The target is bacterial thioredoxin.

Target sequence: MSSELIVHTSDAAFEKDVLNADIPVLLDFWAPWCGPCKMIAPILDDIAAEFEGRLKVVKLNIDDNEATPSRFGVRGIPTLMVFKNGEVVATKVGALAKGQLTAFVEASIA

Starting nanobody, numbered sequentially along the chain: QVQLQESGGGLVQAGGSLRLSCAASGRTSSTDAMGWFRKAPGKEREFVAAIELSDGETYYADSVKGRFAFSRDNAKNTVYLQMNSLKPEDTAVYYCVAMISQRGPGGSFVAQMYWGQGTQVTVSS

The predicted pose of the binder on its target:
């Protein structure tokens, strides 16, 4: 159910999915073989459901998309960025517990 | 903090086999996963295969499934990519990559990616 709320973007779709979004975006840079990324995947599903209508949760798989991570200087994964009106307003590098990630999102979209 | 040395590339005829090696040195005990990417002229970098070192789980791009296989030698801190039934479209520079997970501020947990120098694989028809 909540995984259906996650948008999987690409370098080609990034502008449409993230920069042109009508509500704030939480962008997750990840890879399938990244342990810390897998730790937060179910937490992002929960956040997408809890924040439905207030936040768009988007994931970018860096295995097949090198341009966007380079553009935003992503060196480690997971990296989470919050976009408002096409601009980065907050960045969090690394996997955190659900309470910490929820607090990060709340603060970023306030 | 980790250094990666690829070897085993070369020229091979279509239908042939090669085995790529990637030897890791430095802080190798903290490496969580290793993988291979490839870059052909005029194409974007492409994921090939990866292995999680803790449980041996493997991942393969659809284009190489059934033809490429990972193995490892923990005593030598080395992973191998066995490439069978090679095709001209497998021609590329192959890069070894390692993920090393670290704890950061606030109990965060991040994987950093480290890249090798690349080894050329050329498959002639």
């Amino acid at each position: 159910m909540s995984s259906e709320l996650i948008v999987h973007t690409s370098d080609a779709a990034f502008e449409k999915d993230v920069l042109n979004a009508d509500i704030p975006v939480l962008l997750d840079f990840w890879a399938p073989w990244c342990g810390p990324c897998k730790m937060i995947a179910p937490i992002l599903d929960d956040i997408a459901a809890e924040f439905e209508g207030r936040l768009k949760v988007v994931k970018l798989n860096i295995d097949d998309n090198e341009a966007t991570p380079s553009r935003f200087g992503v060196r480690g994964i997971p990296t989470l960025m919050v976009f408002k009106n096409g601009e980065v307003v907050a960045t969090k590098v690394g996997a955190l517990a659900k309470g910490q990630l929820t607090a990060f999102v709340e603060a970023s979209i306030a | 903090q980790v250094q990666l040395q690829e070897s085993g590339g070369g020229l091979v005829q279509a239908g042939g086999s090669l085995r790529l090696s990637c030897a890791a040195s430095g802080r190798t005990s903290s490496t969580d996963a290793m993988g291979w990417f490839r870059k052909a002229p005029g194409k974007e970098r492409e994921f090939v295969a990866a292995i999680e070192l803790s449980d041996g789980e493997t991942y393969y791009a659809d284009s190489v499934k059934g033809r490429f296989a990972f193995s490892r030698d923990n005593a030598k801190n080395t992973v191998y990519l066995q490439m069978n039934s090679l095709k001209p479209e497998d021609t590329a520079v192959y890069y070894c990559v390692a993920m090393i997970s670290q704890r950061g501020p606030g109990g965060s947990f991040v994987a950093q990616m480290y890249w090798g120098q690349g080894t050329q694989v050329t498959v002639s028809s």

All structures and binding changes described here are a computational model's predictions, not observations.

Problem. How does p.Tyr59Asn/p.Val97Ile, in the binder's CDR2 and CDR3, compare with the starting design?

Solution. The model rates it less likely to bind, so the starting design remains the incumbent, the best so far. Binder Tyr59 lay against target Pro32 and Trp33 and hydrogen-bonded to target Lys38, whereas Asn makes no lasting contact. Ile97, like Val, touches target Trp33. Losing the ring is the likelier cause, though the mutations are not separated.

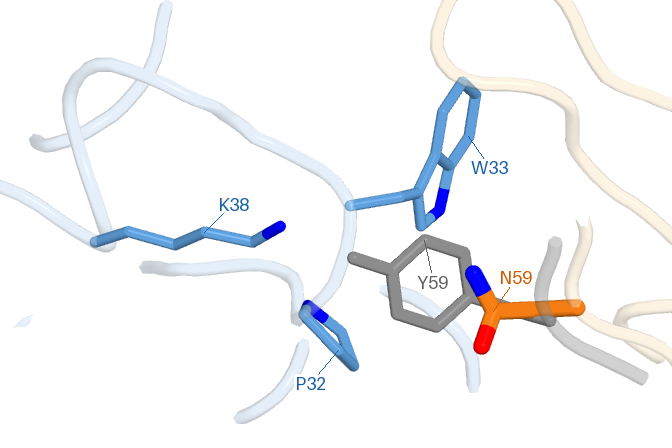
Binder p.Tyr59Asn near target Pro32, Trp33 and Lys38, with the old side chain gray, the new one orange and target residues blue. Here and below, any dashes link polar atoms that lie close in one sampled model; the discussion ignores those that don't recur across predictions.

Problem. What does p.Gly35Met do in the binder's CDR1?

Solution. It makes binding much less likely in the model. Binder Gly35 only grazed target Trp33, and with Met no reliable complex is predicted. A side chain here may intrude on the space that the target's indole ring occupies.

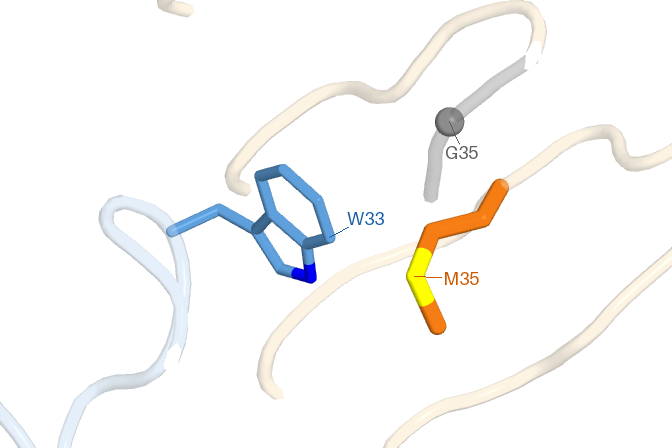
Binder p.Gly35Met beside target Trp33.

Problem. How does the binder fare with the charged pair p.Tyr59Lys/p.Met99Glu?

Solution. Predicted binding becomes far less likely, and the model cannot place the binder with confidence. Binder Met99 rested on target Trp33 and Cys34, and Tyr59 also covered that tryptophan. Charges probably suit this nonpolar patch poorly, but either mutation could be responsible.

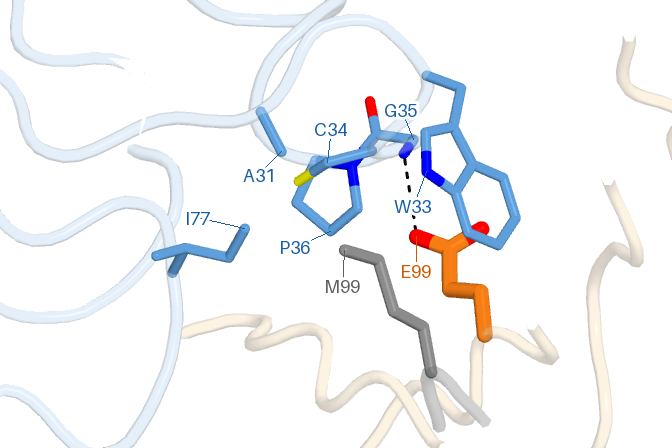
Binder p.Met99Glu among target Trp33, Cys34, Pro36 and Ile77.

Problem. What follows from p.Met99Leu in the binder's CDR3?

Solution. By the model, the variant is about as likely to bind as the incumbent, which stays. Leu keeps Met's contacts with target Trp33 and Cys34, as suits a hydrophobic residue of similar size. Binder Met113 gains contacts with target Val74 and Arg75, without evident benefit.

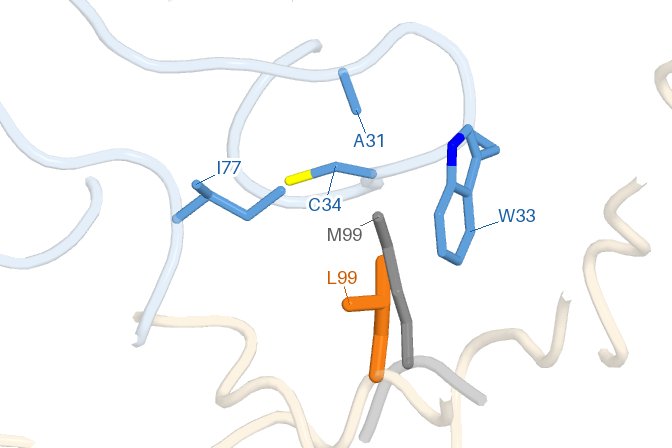
Binder p.Met99Leu near target Trp33, Cys34 and Ile77.

Problem. What is the effect of p.Tyr59Phe/p.Ala111Thr, in the binder's CDR2 and CDR3?

Solution. The model finds this variant much less likely to bind. Phe59 still covers target Pro32 and Trp33 but lacks the hydroxyl that bonded to target Lys38. Thr111 keeps the backbone hydrogen bond with target Ile77 but loses Ala's contact with target Pro36. Binder Gly106 also releases target Gln100. The branched Thr may fit badly, although its share of the loss is unknown.

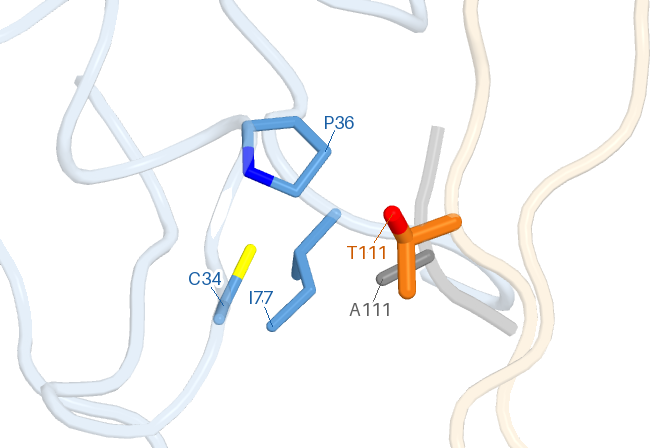
Binder p.Ala111Thr near target Cys34, Pro36 and Ile77.

Problem. How does the charge reversal p.Glu52Lys in the binder's CDR2 turn out?

Solution. Binding is far less likely, by the model. Binder Glu52 formed a salt bridge with target Lys38, and the variant has no dependable docked structure. Lys presumably turns that attraction into repulsion.

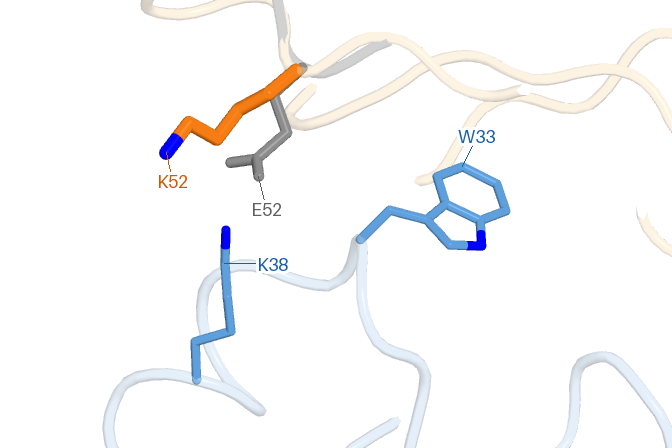
Binder p.Glu52Lys near target Trp33 and Lys38, with the variant laid onto the earlier design's pose.

Problem. What happens with p.Gly35Arg/p.Ala111Ser, in the binder's CDR1 and CDR3?

Solution. The predicted chance of binding falls. Arg35 reaches target Trp33 and forms a salt bridge with target Asp63, but the binder's framework Phe37 loses both of those partners. Ser111 retains the backbone bond to target Ile77 and loses contact with target Pro36. The new salt bridge may come at the cost of existing packing, though either mutation could explain the decline.

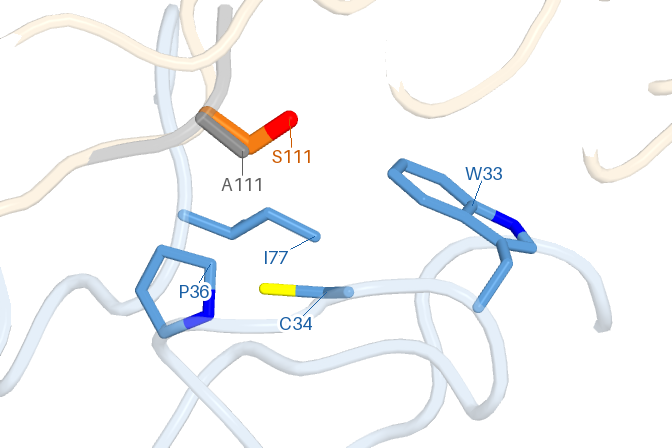
Binder p.Ala111Ser near target Trp33, Cys34, Pro36 and Ile77.

Problem. Where does p.Gly106Asp in the binder's CDR3 leave the design?

Solution. It is more likely to bind, by the model, and becomes the incumbent. Gly106 offered a backbone hydrogen bond to target Gln100, whereas Asp forms a salt bridge with Lys92 on a target strand. Binder Glu57 also pairs with target Lys38. Matching the target's positive charges plausibly explains the gain.

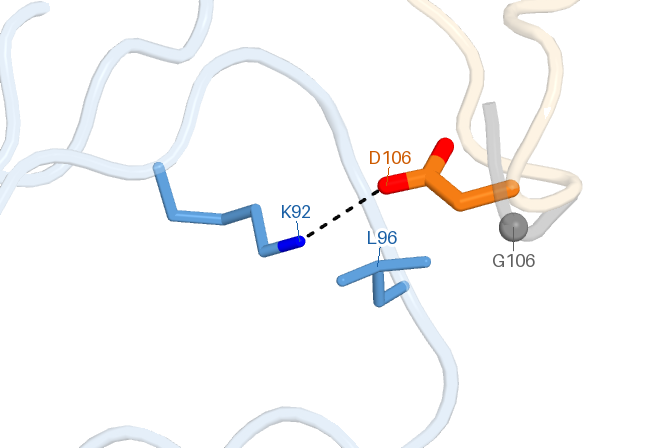
Binder p.Gly106Asp near target Lys92 and Leu96.

Problem. With Asp106 carried forward, what does p.Ala33Leu do in the binder's CDR1?

Solution. The model judges it far less likely to bind. Binder Ala33 sat against target Trp33, and with Leu no convincing complex emerges. A methyl group probably fits where a longer, branched side chain cannot.

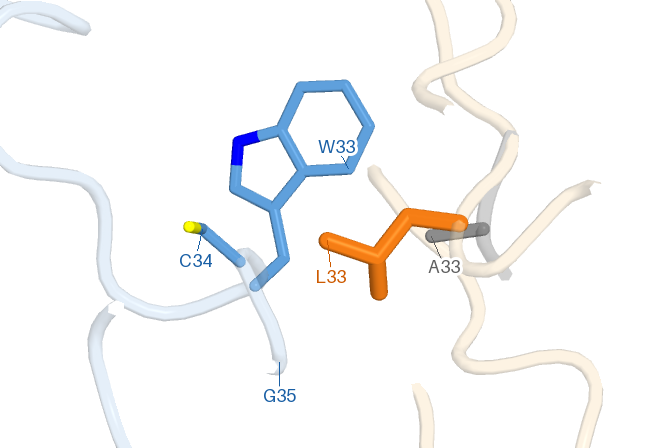
Binder p.Ala33Leu near target Trp33, Cys34 and Gly35, with the variant laid onto the earlier design's pose.

Problem. How does p.Tyr59Glu/p.Ser108Thr, in the binder's CDR2 and CDR3, compare?

Solution. Its modelled likelihood of binding drops sharply. Glu59 keeps contact with target Pro32, loses target Trp33 and Lys38, and brings negative charge close to target Asp63. Thr108 touches target Gly94 and Ala95, where Ser touched Gly94 and Leu96. Lost aromatic packing and charge repulsion are plausible causes, but Thr may contribute.

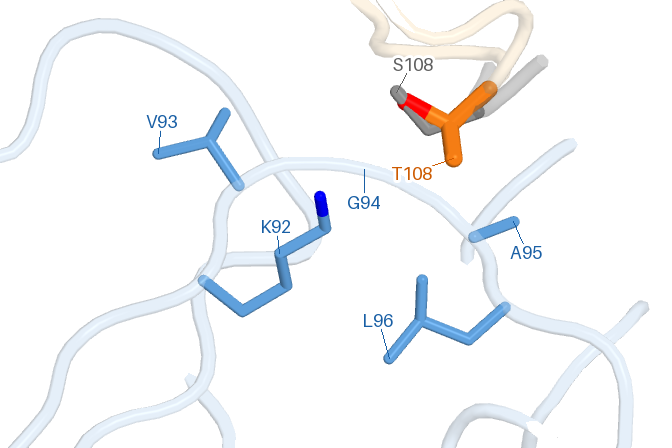
Binder p.Ser108Thr beside target Lys92 through Leu96.

Problem. What comes of p.Ala50Leu in the binder's CDR2?

Solution. This variant is predicted to be much less likely to bind. Binder Ala50 touched target Trp33, and with Leu the model finds no trustworthy arrangement. As at binder position 33, extra bulk seems to crowd the tryptophan's pocket.

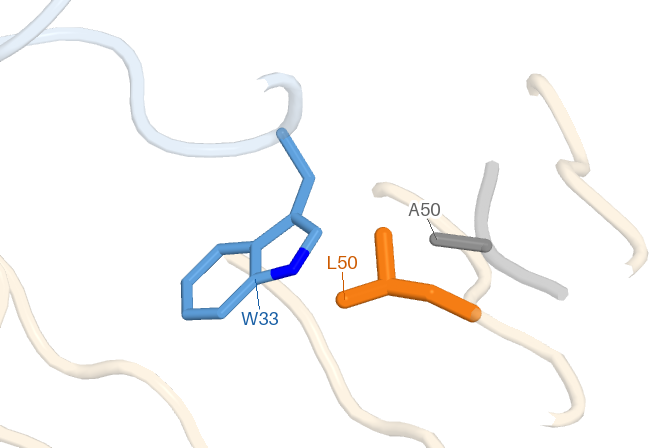
Binder p.Ala50Leu beside target Trp33.

Problem. How does the binder respond to p.Gly35Val/p.Ser108Asp?

Solution. In the model, binding becomes far less likely. Val35 presses on target Trp33, while binder Val97 loses that contact and binder Phe37 leaves target Asp63. Asp108 trades Ser's packing on target Gly94 and Leu96 for a salt bridge with target Lys92, already the partner of binder Asp106. Either exchange could be costly.

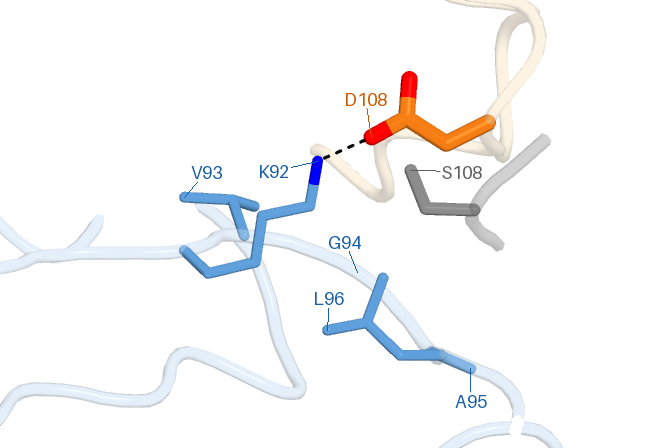
Binder p.Ser108Asp beside target Lys92 through Leu96.

Problem. What about p.Ser108Arg alone, in the binder's CDR3?

Solution. The model makes it much less likely to bind. Arg keeps the contacts with target Gly94 and Leu96 and hydrogen-bonds to the backbone of target Val93, but puts positive charge near target Lys92. Binder Val110 also loses target Ile77. Repulsion and bulk probably outweigh the added bond.

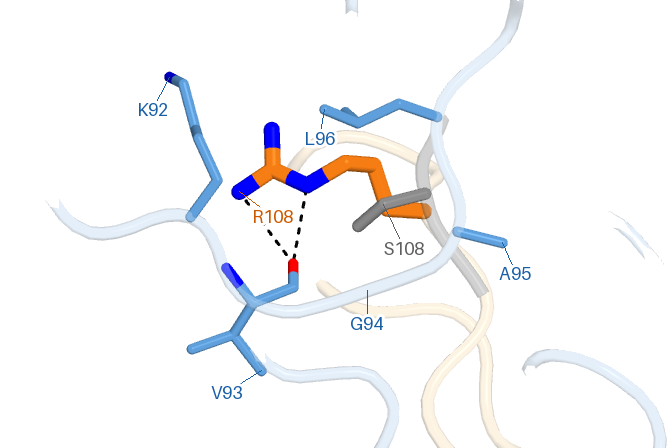
Binder p.Ser108Arg beside target Lys92 through Leu96.

Problem. What does p.Tyr59Trp change in the binder's CDR2?

Solution. The predicted likelihood of binding is essentially unchanged, and Tyr stays. Trp covers target Pro32 and Trp33 without the hydrogen bond to target Lys38. The aromatic surface therefore seems to matter more than that bond, which casts suspicion on Thr111 in the earlier p.Tyr59Phe/p.Ala111Thr variant.

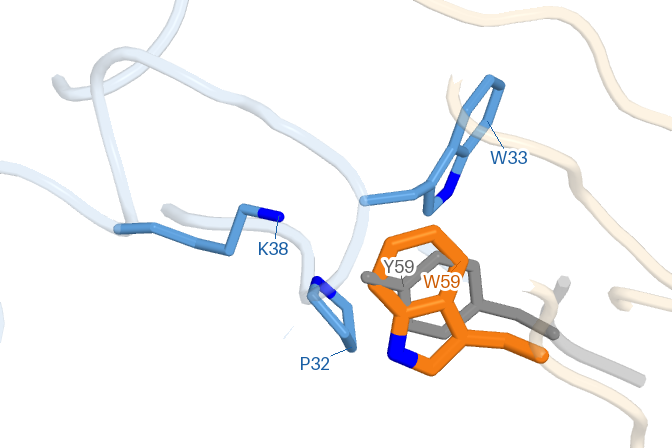
Binder p.Tyr59Trp near target Pro32, Trp33 and Lys38.

Problem. How does p.Met99Ile in the binder's CDR3 fare?

Solution. It is far less likely to bind, according to the model. Ile touches target Trp33 and Ile77 but loses target Cys34. Binder Phe37, Val97 and Val110 also lose contacts, with target Asp63, Trp33 and Ile77 respectively. Since Leu was tolerated, Ile's branching next to the backbone probably disturbs the fit.

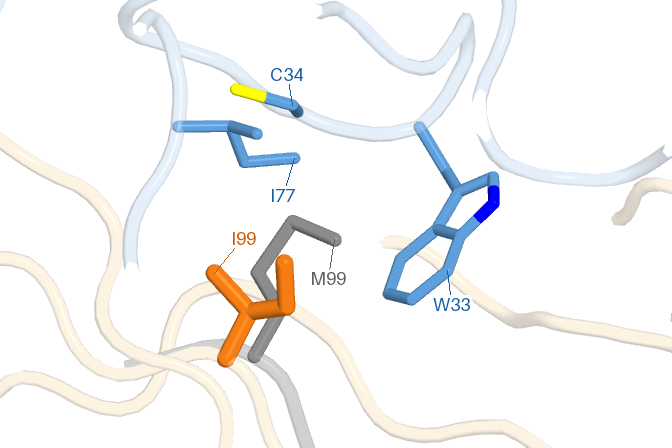
Binder p.Met99Ile near target Trp33, Cys34 and Ile77.

Problem. What is the result of p.Ser101Leu in the binder's CDR3?

Solution. The model favors it as more likely to bind, making it the incumbent. Ser hardly reached Pro36, in a target helix, whereas Leu rests against it, and covering that nonpolar ring plausibly helps. Binder Asp32 gains a hydrogen bond to the backbone of target Gly35, and binder Asp106 bonds to target Gln100 through its own backbone. Some contacts lapse, including binder Glu57's salt bridge with target Lys38.

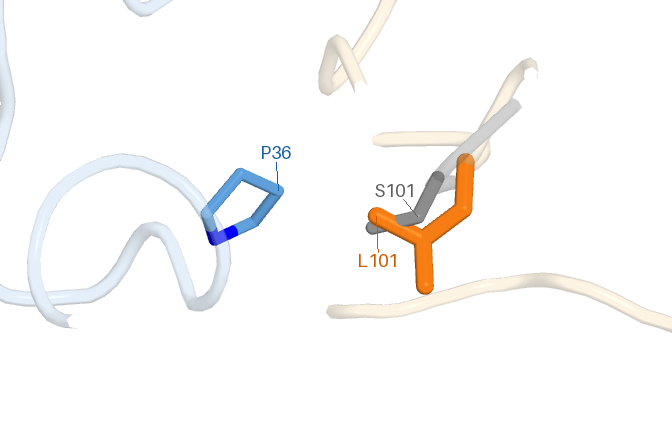
Binder p.Ser101Leu beside target Pro36.

Problem. With Asp106 and Leu101 in place, what does p.Met99Leu/p.Phe109Val do in the binder's CDR3?

Solution. Binding is predicted to be more likely, and both mutations join the incumbent. Leu99 keeps target Trp33 and Cys34 but gives up target Ile77, against which binder Ala111 now packs. Val109 preserves the backbone bond with target Ala95 while losing Phe's contact with target Pro36. Leu99 alone was neutral in an earlier background, which hints at Val109 or the combination, but the contacts do not clearly explain the gain.

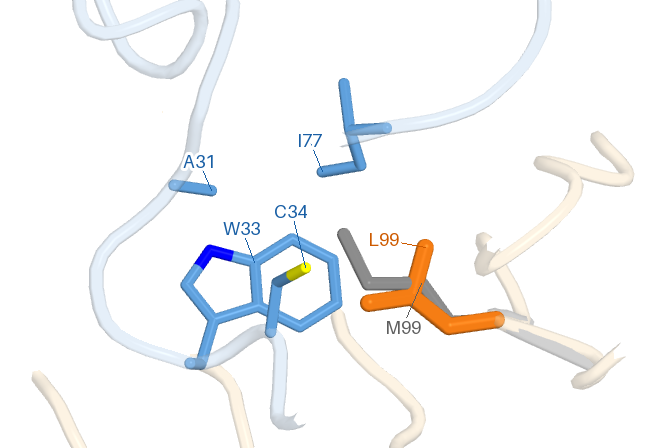
Binder p.Met99Leu near target Trp33, Cys34 and Ile77.

Problem. How does p.Gly35Ile/p.Gln112Leu, in the binder's CDR1 and CDR3, compare with this incumbent?

Solution. By the model, it is less likely to bind. Ile35 contacts target Trp33, but binder Ala33 and Val97 no longer do. Binder Gln112 lay against target Arg75 and hydrogen-bonded to its backbone, whereas Leu only brushes target Arg75 and Gly76. Either crowding around the tryptophan or the lost bond could account for the decline.

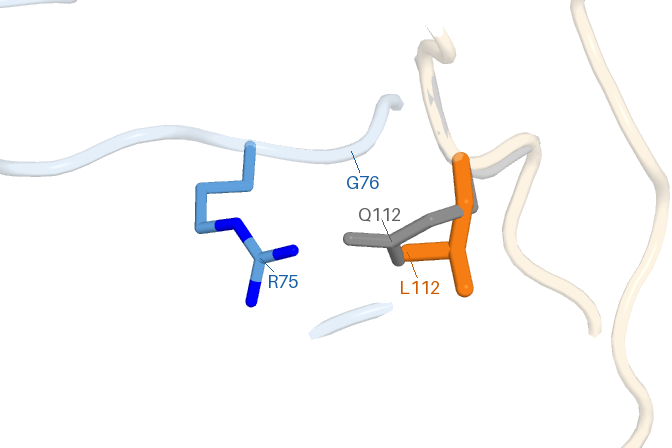
Binder p.Gln112Leu near target Arg75 and Gly76.

Problem. What happens with p.Ser108Ala/p.Gln112Leu in the binder's CDR3?

Solution. The model sees no real change in the likelihood of binding, so the incumbent stays. Ala108 sits on target Gly94 and Leu96 as Ser did, and Leu112 again gives up the bond to target Arg75. Unless Ala compensates, that bond is dispensable, which points to Ile35 as the previous variant's liability.

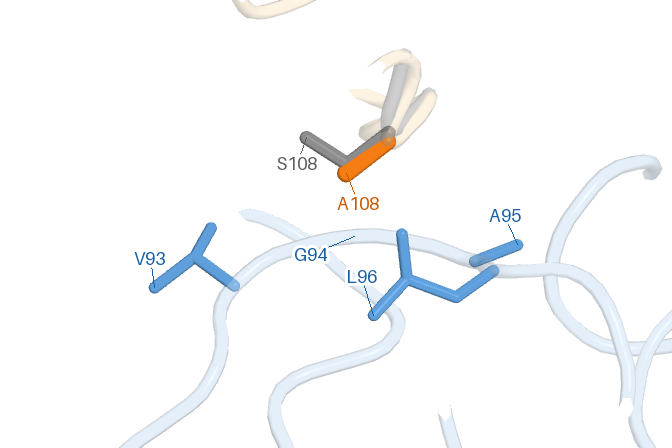
Binder p.Ser108Ala beside target Val93 through Leu96.

The best design overall carries p.Met99Leu/p.Ser101Leu/p.Gly106Asp/p.Phe109Val. The model rates it far more likely to bind than the starting nanobody and is confident of its interface.

Final sequence: QVQLQESGGGLVQAGGSLRLSCAASGRTSSTDAMGWFRKAPGKEREFVAAIELSDGETYYADSVKGRFAFSRDNAKNTVYLQMNSLKPEDTAVYYCVALILQRGPDGSVVAQMYWGQGTQVTVSS

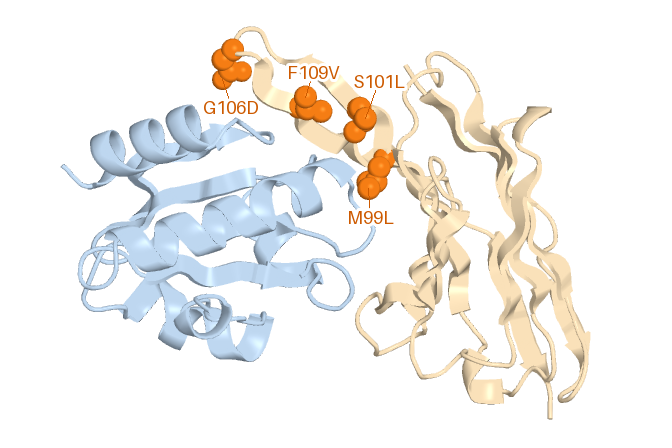
The whole final complex, with the target pale blue, the binder pale orange and side chains that differ from the start as orange spheres.

The predictions favor, above all, a pocket that leaves room for target Trp33. Binder Ala33, Gly35 and Ala50 are best kept small, with Phe37, Phe47 and Val97 supplying nonpolar walls. Binder position 59 suits Tyr or Trp, and position 99 suits Met or Leu but not Ile. Next to this pocket, Leu at binder 101 is favored for covering target Pro36.

Farther along CDR3, binder Val109, Ala111 and Met113 form backbone hydrogen bonds with target Ala95, Ile77 and Arg75, while binder Val110 nestles between the target's Gly76–Ile77 and Val93–Gly94 segments. Small residues look safest here, with Ser or Ala at binder 108 and Ala at 111, whereas 112 appears more forgiving.

The model also prefers acidic partners for the target's lysines, with binder Glu52 facing Lys38 and binder Asp106 facing Lys92. It disfavors positive charges near those lysines, nonaromatic replacements at binder 59 and added bulk around target Trp33, even when that bulk makes new contacts.